# Side-chain changes in a nanobody against a DUF2093 protein

The starting design is a 116-residue nanobody (VHH) modelled against a DUF2093 domain-containing protein from Alphaproteobacteria. Its CDR3 loop lies along a target strand, while a largely aromatic face covers a target helix and the loop after it.

Target sequence: MLNKFGPSGHGEAQVQYLDGDFRVISPGTFVRCAITDTRIPLDELKYWSVDLQEAYATPAAVLQRHFPGALKPQP

Starting nanobody: QLQLVESGGGLVQAGGSLRLSCTASGSTGYMGWFRQGPGKEREFVAVIDVGDGTTYYVDSVKGRFTISRDNAKNTLYLQMNSLKSEDTAVYYCAATRSSIVIRDYWGKGTRVTVSS

Modelled complex:
Amino acid sequence: MLNKFGPSGHGEAQVQYLDGDFRVISPGTFVRCAITDTRIPLDELKYWSVDLQEAYATPAAVLQRHFPGALKPQP
Amino acid sequence: QLQLVESGGGLVQAGGSLRLSCTASGSTGYMGWFRQGPGKEREFVAVIDVGDGTTYYVDSVKGRFTISRDNAKNTLYLQMNSLKSEDTAVYYCAATRSSIVIRDYWGKGTRVTVSS
Repeated sequence: MLNKFGPSGHGEAQVQYLDGDFRVISPGTFVRCAITDTRIPLDELKYWSVDLQEAYATPAAVLQRHFPGALKPQP
Repeated sequence: QLQLVESGGGLVQAGGSLRLSCTASGSTGYMGWFRQGPGKEREFVAVIDVGDGTTYYVDSVKGRFTISRDNAKNTLYLQMNSLKSEDTAVYYCAATRSSIVIRDYWGKGTRVTVSS
């Protein structure tokens, strides 16, 4: 059973987001989208904010965070 | 370091028009405009995805403002028509270096005053 709360190697990773890449600080298999709270497997992680140190699942999530009001309200 | 320099602000009567410009010193992913009115928080106005040209606007400016970019000059424009007193603000150019990895850069702002 994966540990759902910790950086113990099977759950959510702790990641430092950099310009051009990210660095795993604590082992895990996924991070969470800051907007939708969905899990993003590390090998599918594409979108993040360096300044906010958070990840996004989709371009829509990027727009919602960084350009609030650009999209119609969505769940 | 990405530098953004705005120009084109000024005093204009309600119903009038004004065109803002912003020149970037390097490559950008998103470029856009935010504004901050007196005693208010900064708010999103419009943004363009430089890569595919898709534009986005806050509802309050749709149909009145048009964002565009001259790629050869690396210059962003905001054409503001049918101006209202509520549009009075300092307008800030904003950009990211990439549309995937987001790091925000800001200009110093250009003041727009709409008199009634």

All structures here are predictions, and effects on binding are computed from those models rather than measured. Numbering runs sequentially along each chain, without an antibody numbering scheme.

In CDR3, binder I100 and I102 make backbone hydrogen bonds with target W48, and I102 also pairs with target V50. On the aromatic face, binder Y30, F34, F44 and V47 surround target F67. Binder F44 extends over target P68, G69 and A70, and binder Y56 meets target L63, A70 and L71. Each change is made on the working design, meaning the best one so far.

## CDR3 and the aromatic face

The first design carries R103Q. Binder R103 rests against target V50 and forms a salt bridge with target D51. The change is predicted to be harmless but brings no gain, so the starting sequence remains the working design. Glutamine only grazes target D19 and D51, which suggests that the salt bridge adds little, as is common when water competes for the charges.

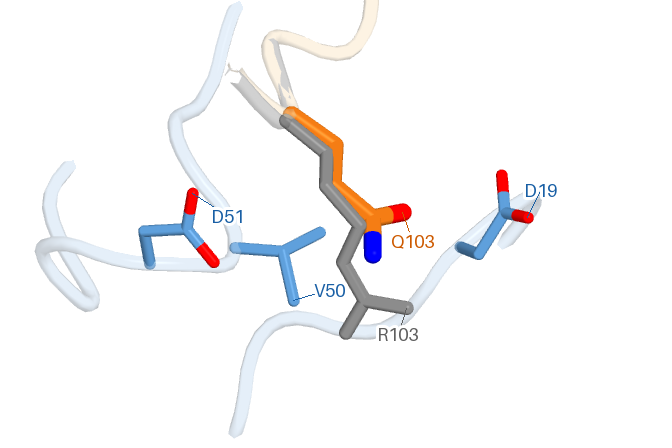
R103Q near target D19, V50 and D51, with the old side chain in gray, the new one in orange and target residues in blue. These views use one predicted model apiece and draw its polar contacts as dashes; the text goes by what most predictions agree on, which may be fewer bonds.

Y30F+V101T alters both regions: binder Y30 lies against target L63 and F67, and binder V101 against target W48. The pair is expected to reduce affinity and is dropped. The model cannot place this variant reliably, so its contacts offer no explanation and the two changes cannot be separated.

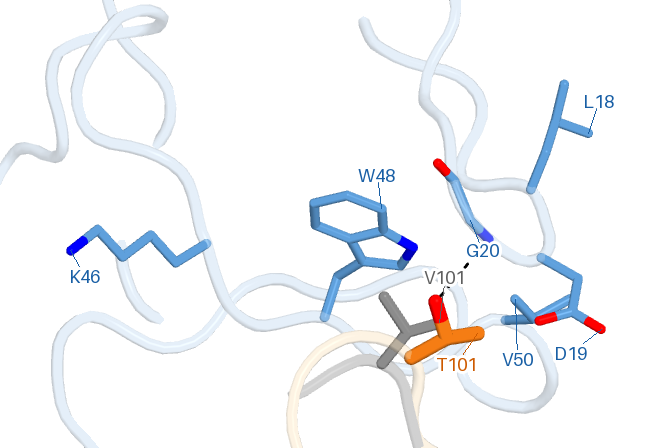
V101T, with target D19, W48 and V50 among the surrounding residues.

Next is T54R+I100Y. Binder T54 has no consistent contact with the target, while I100 leans on target K46 and Y47 beside its backbone bond to W48. This combination is predicted to be helpful and becomes the working design. R54 still finds no steady partner, and Y100 keeps the same partners as isoleucine. The ring may cover them better, or the added charge may act at a distance, but the contacts do not reveal which change matters.

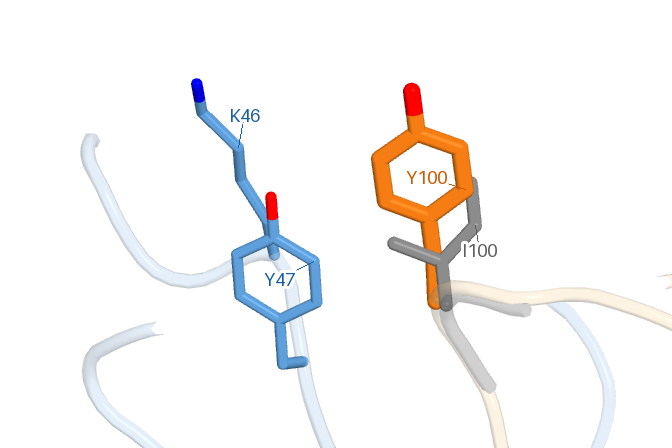
I100Y beside target K46 and Y47.

Y30F alone removes the hydroxyl from the binder ring that meets target L63 and F67. The prediction is that this is harmful, so tyrosine stays. Phenylalanine touches the same two residues, leaving the loss unexplained by contacts. The hydroxyl may help orient the ring or suit a partly solvated edge. This change could also account for the earlier loss with Y30F+V101T.

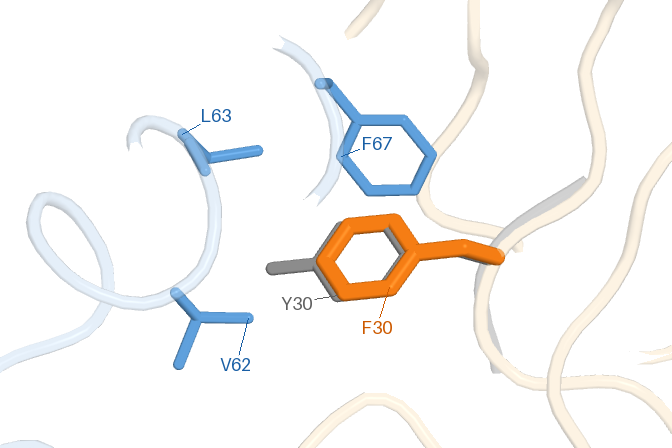
Y30F against target V62, L63 and F67.

Y100N puts a small amide in place of the binder ring lying on target K46 and Y47. Predicted affinity is about unchanged, and the working design keeps Y100. Asparagine retains the contact with target Y47 and the backbone pairing with W48, and it adds a hydrogen bond to the K46 backbone. An aromatic ring therefore seems optional here.

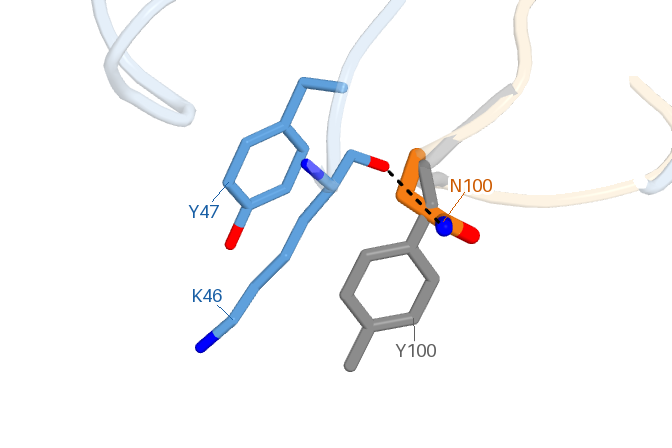
Y100N next to target K46 and Y47.

In V47W+D104N, one change enlarges binder V47, which touches target F67. The other neutralizes binder D104, which has a backbone hydrogen bond to target D51 but also brings a like charge close to it. Together they are expected to reduce affinity sharply, and neither is kept. No dependable binding arrangement emerges. Tryptophan plausibly overfills the space around target F67, although a cost from D104N cannot be excluded.

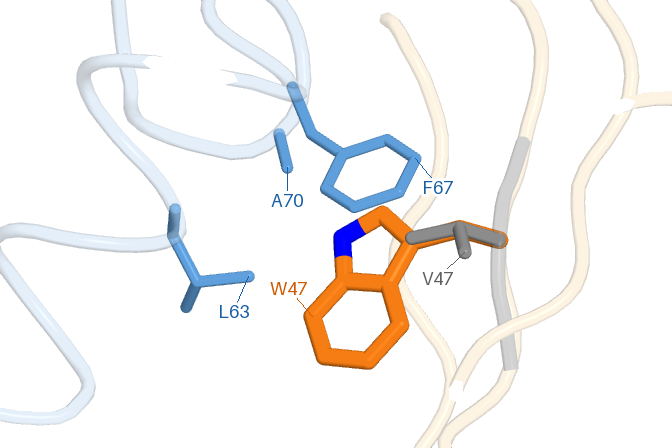
Binder V47W with target L63, F67 and A70.

Y56R+V101L replaces the binder tyrosine spanning target L63, A70 and L71 and lengthens the valine on target W48. The pair is predicted to be very harmful and is discarded. R56 reaches target A70 and L71 but loses L63, while L101 touches target D19, W48 and V50. Elsewhere, binder Y30, F34 and I102 pick up target V62, P68 and W48 respectively, and binder D104 no longer has its charge near target D51. More contacts need not mean a better fit: a charged side chain on this nonpolar patch may be costly, and leucine may contribute too.

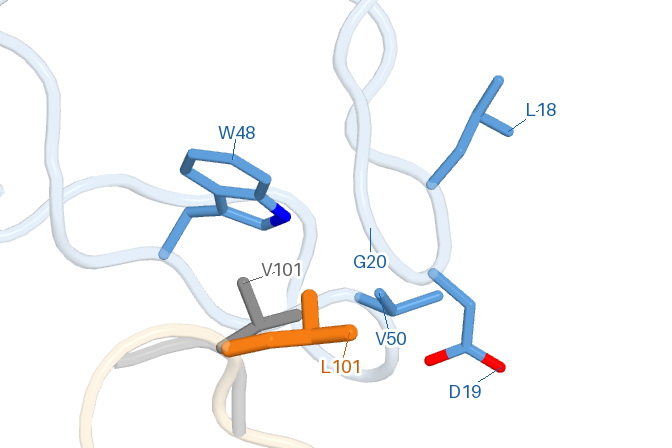
V101L among target L18, D19, G20, W48 and V50.

The next design, Y30L+Y105H, changes the binder ring on target L63 and F67 together with binder Y105, which only brushes target D19. A large reduction in affinity is expected, so the working design stands. The variant's placement is too uncertain for its contacts to be read. Y30L is the likelier cause, given how little Y105 touches, but it is not tested alone.

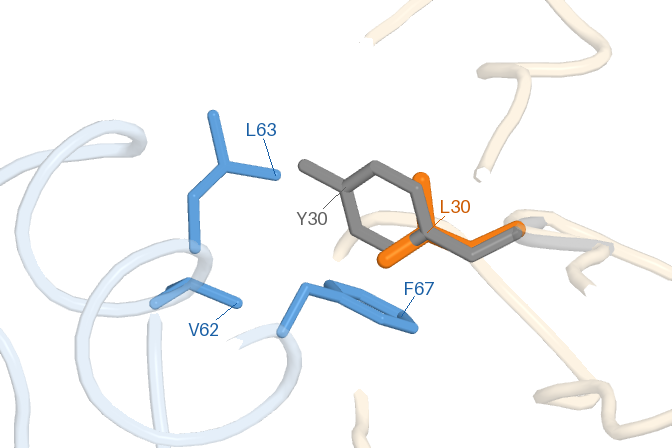
Y30L laid onto the earlier design's pose, beside target V62, L63 and F67.

## Along the target strand and its neighbouring helix

Y100W enlarges the binder ring that sits on target K46 and Y47. This is predicted to be harmful, and tyrosine is retained. Tryptophan preserves the backbone bond to target W48 and the contact with Y47, but no longer rests on K46. Since asparagine is tolerated, the trouble may be that the bulky indole fits this spot awkwardly.

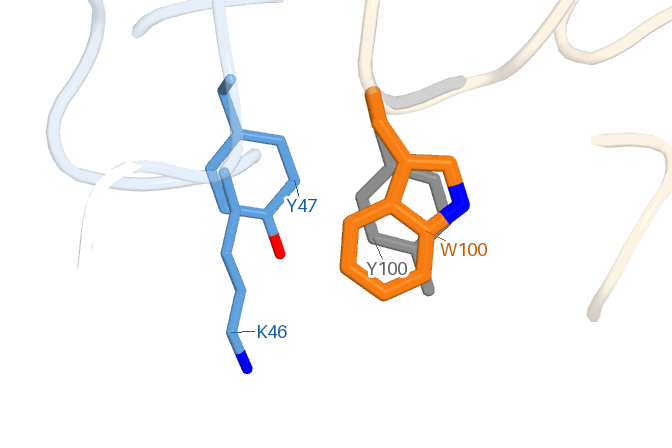
Y100W alongside target K46 and Y47.

V101M+I102M swaps two branched binder residues for longer, flexible ones. V101 touches target W48, while I102 pairs with the backbone of target W48 and V50 and nestles against S49, V62 and H66. The methionines are expected to reduce affinity and are not carried forward. M101 adds target G20, and M102 keeps the old interactions while adding packing against target W48 and F67. Valine and isoleucine favor an extended backbone, so losing that shape preference may outweigh the extra reach.

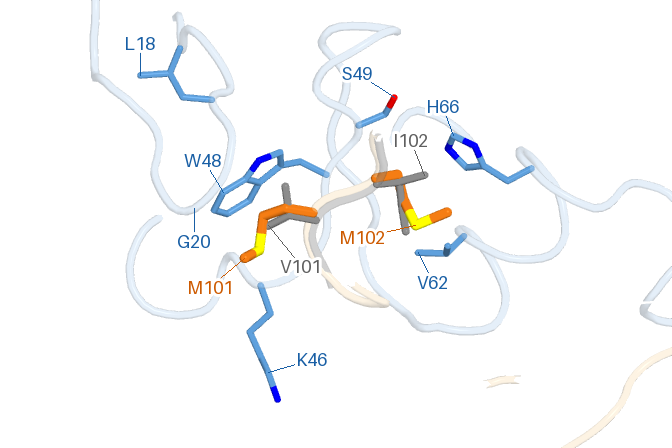
V101M+I102M with target G20, W48, S49, V62 and H66.

Y100W+R103L combines the larger ring at target K46 and Y47 with removal of binder R103, which in the working design forms a salt bridge with target D19. The result is predicted to be strongly harmful, and both changes are set aside. The nanobody has no trustworthy position in this model. Y100W is already unfavorable alone, and leucine may compound that by putting a nonpolar group near acidic target residues.

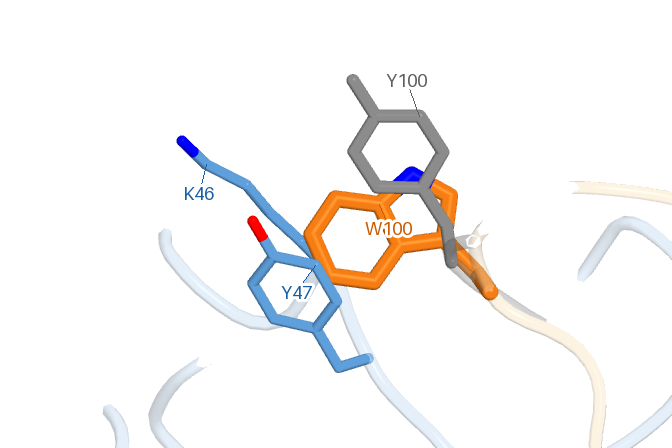
Y100W superimposed on the earlier design's pose, with target K46 and Y47.

Y56W+I102T enlarges the binder ring over target L63, A70 and L71, and puts a smaller, polar residue where isoleucine meets target S49, V62 and H66. This design is expected to reduce affinity greatly and is not adopted. W56 loses target L71. T102 keeps its backbone pairing and the target H66 contact, and adds a hydrogen bond to the W48 backbone, but gives up S49 and V62. Binder Y30, F34 and T96 gain target V62, P68 and F67 respectively. Those gains apparently cannot replace the original packing, though the blame cannot be divided between the changes.

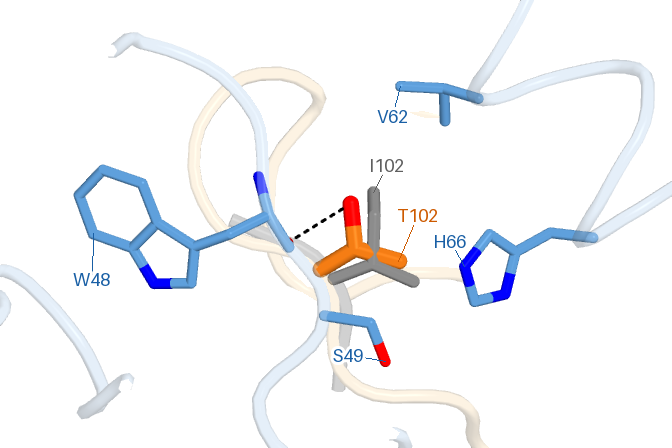
I102T amid target W48, S49, V62 and H66.

## CDR3 between the target's charged residues

D104K reverses the charge of binder D104, which sits close to the acidic target D51 and has a backbone hydrogen bond to it. The change is expected to enhance affinity, and it joins T54R+I100Y in the working design. K104 lies against target H66 and hydrogen bonds to its backbone, in place of the old D51 interaction. Relief of charge repulsion and a new hold on the helix are both plausible reasons. Binder R103 now forms salt bridges with both target D19 and D51.

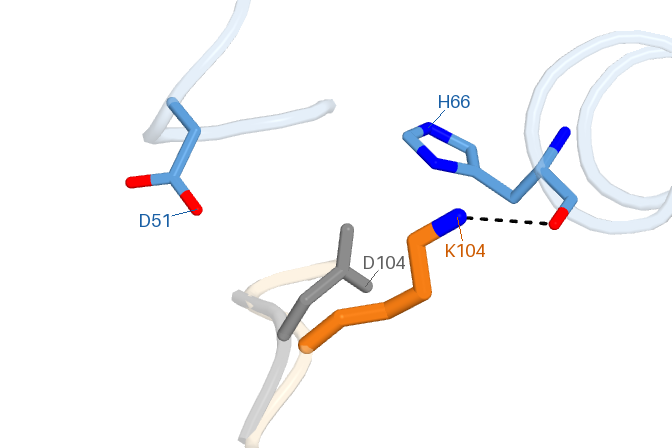
D104K with target D51 and H66.

Y100A+R103Y trims away the binder ring on target K46 and Y47, and replaces the arginine that bridges target D19 and D51 and touches V50. The pair is predicted to be harmless, with no advantage that would displace the working design. A100 still contacts target Y47 and pairs with W48, while Y103 lies on target V50 and D51. Unless the changes offset each other, neither original side chain is essential, and position 100 probably contributes largely through its backbone.

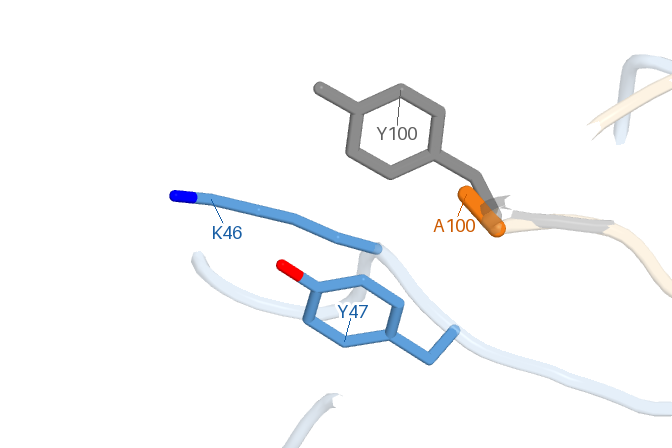
Y100A by target K46 and Y47.

V101L, now on its own, adds one carbon to the binder side chain resting on target W48. It is predicted to be harmful, so valine remains. Leucine touches target G20 as well as W48, and binder I102 gains a backbone hydrogen bond to target S49. These contacts do not explain the loss. As with methionine, the absence of a branch at the beta carbon may make the strand-like conformation less favorable.

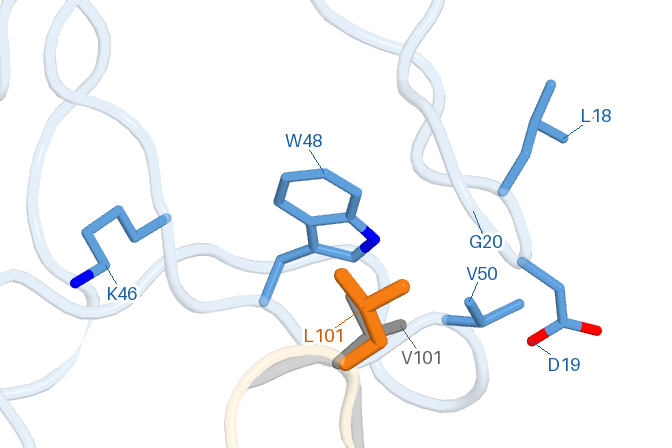
V101L near target D19, G20, W48 and V50.

With Y100E+V101T, an acid replaces the binder ring on target K46 and Y47, and a polar residue of similar shape replaces the valine on target W48. Affinity is expected to stay about level, and the working design is unchanged. E100 keeps the old contacts and forms a salt bridge with target K46, while T101 touches target D19 and W48. Threonine is beta-branched, which fits the idea that shape matters at 101, though the salt bridge could be masking a cost.

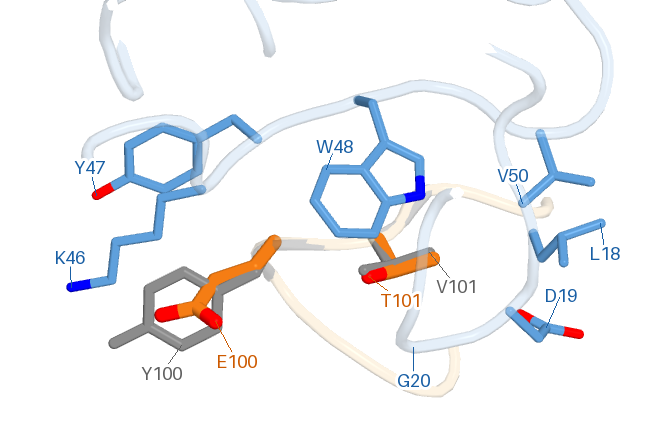
Y100E+V101T with target D19, K46, Y47 and W48.

## Around the target helix

Y30I+R103K removes the binder ring from target L63 and F67 and substitutes lysine for the arginine engaging target D19, V50 and D51. The prediction is a very harmful effect, and the design is dropped. The nanobody docks differently, with I30 against target Y47, P59, V62 and L63, and K103 without a lasting partner. Because position 103 accepts glutamine and tyrosine in other designs, loss of the ring at 30 is the more likely cause.

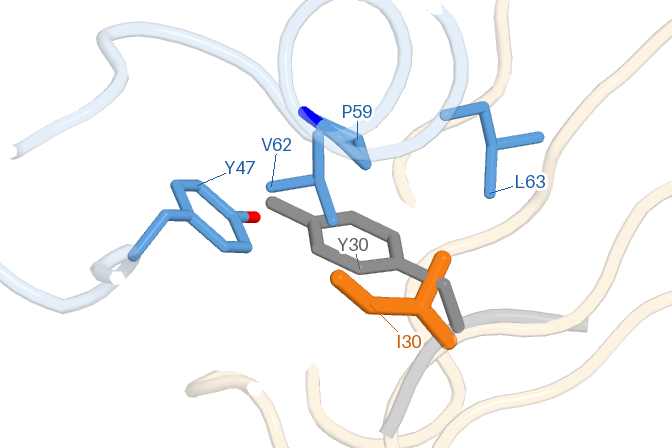
Y30I with the old binder laid onto the new pose, showing target Y47, P59, V62 and L63.

Y100Q+I102F places an amide where binder Y100 meets target K46 and Y47, and a ring where binder I102 fits against target S49, V62 and H66. These changes are expected to reduce affinity, so neither is taken up. Both positions keep their backbone bonds. Q100 loses target K46, while F102 adds target F67. Alanine at 100 also loses K46 in a design with no net cost, which points toward phenylalanine being a poorer shape for the space between strand and helix.

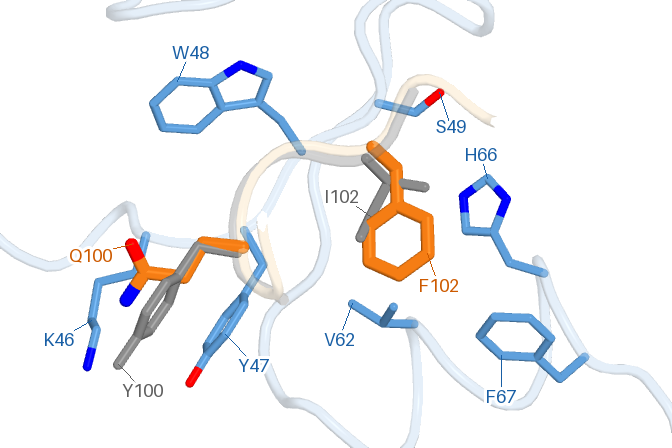
Y100Q+I102F with target K46, Y47, S49, V62, H66 and F67.

Y30I+Y56W changes both binder tyrosines that touch target L63, with Y30 also meeting target F67 and Y56 also meeting target A70 and L71. The combination is predicted to be severely harmful and is not kept. I30 holds only target F67, W56 loses target L71, and binder R103 loses its salt bridge with target D51. Poorer coverage of the nonpolar patch is a reasonable explanation, although neither change is tested alone.

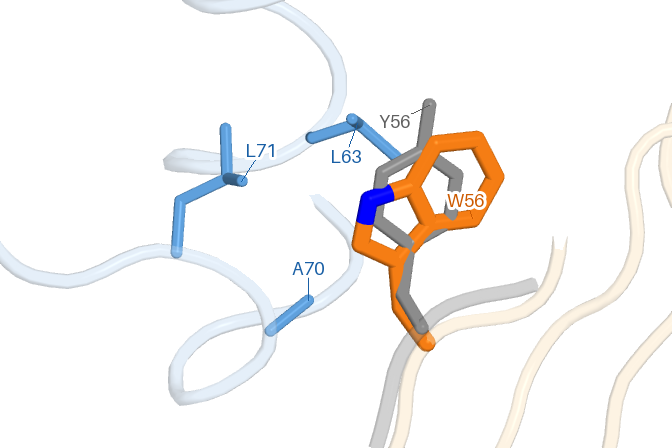
Y56W over target L63, A70 and L71.

## The whole interface

The best design overall carries T54R+I100Y+D104K. Together these changes are expected to enhance affinity greatly over the start, and the interface is modelled with confidence.

Final nanobody: QLQLVESGGGLVQAGGSLRLSCTASGSTGYMGWFRQGPGKEREFVAVIDVGDGRTYYVDSVKGRFTISRDNAKNTLYLQMNSLKSEDTAVYYCAATRSSYVIRKYWGKGTRVTVSS

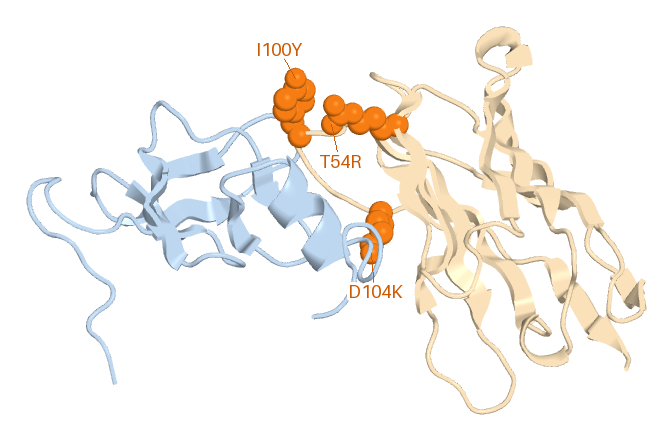
The final complex, with the target in pale blue, the binder in pale orange and the side chains that differ from the start as orange spheres.

The predictions favor an aromatic cover over target L63, F67, A70 and L71, with tyrosine at binder positions 30 and 56. Even phenylalanine is unfavorable at 30, and every design that replaces Y56 fares much worse, though always alongside a second change. Binder F34, F44 and V47 complete the cover. The two phenylalanines are never varied, and the one paired test at 47 argues tentatively against bulk.

Along the target strand, the models favor backbone pairing from binder 100 and 102 to target W48 and V50, with a small beta-branched residue at 101 and isoleucine at 102. Longer side chains at 101 and 102 add contacts without improving predicted affinity. Binder 100 accepts varied chemistry, though tryptophan is best avoided, and the salt bridges at 103 appear dispensable. R54 has no demonstrated role of its own. At binder 104, the predictions favor lysine reaching target H66 over an acid beside target D51.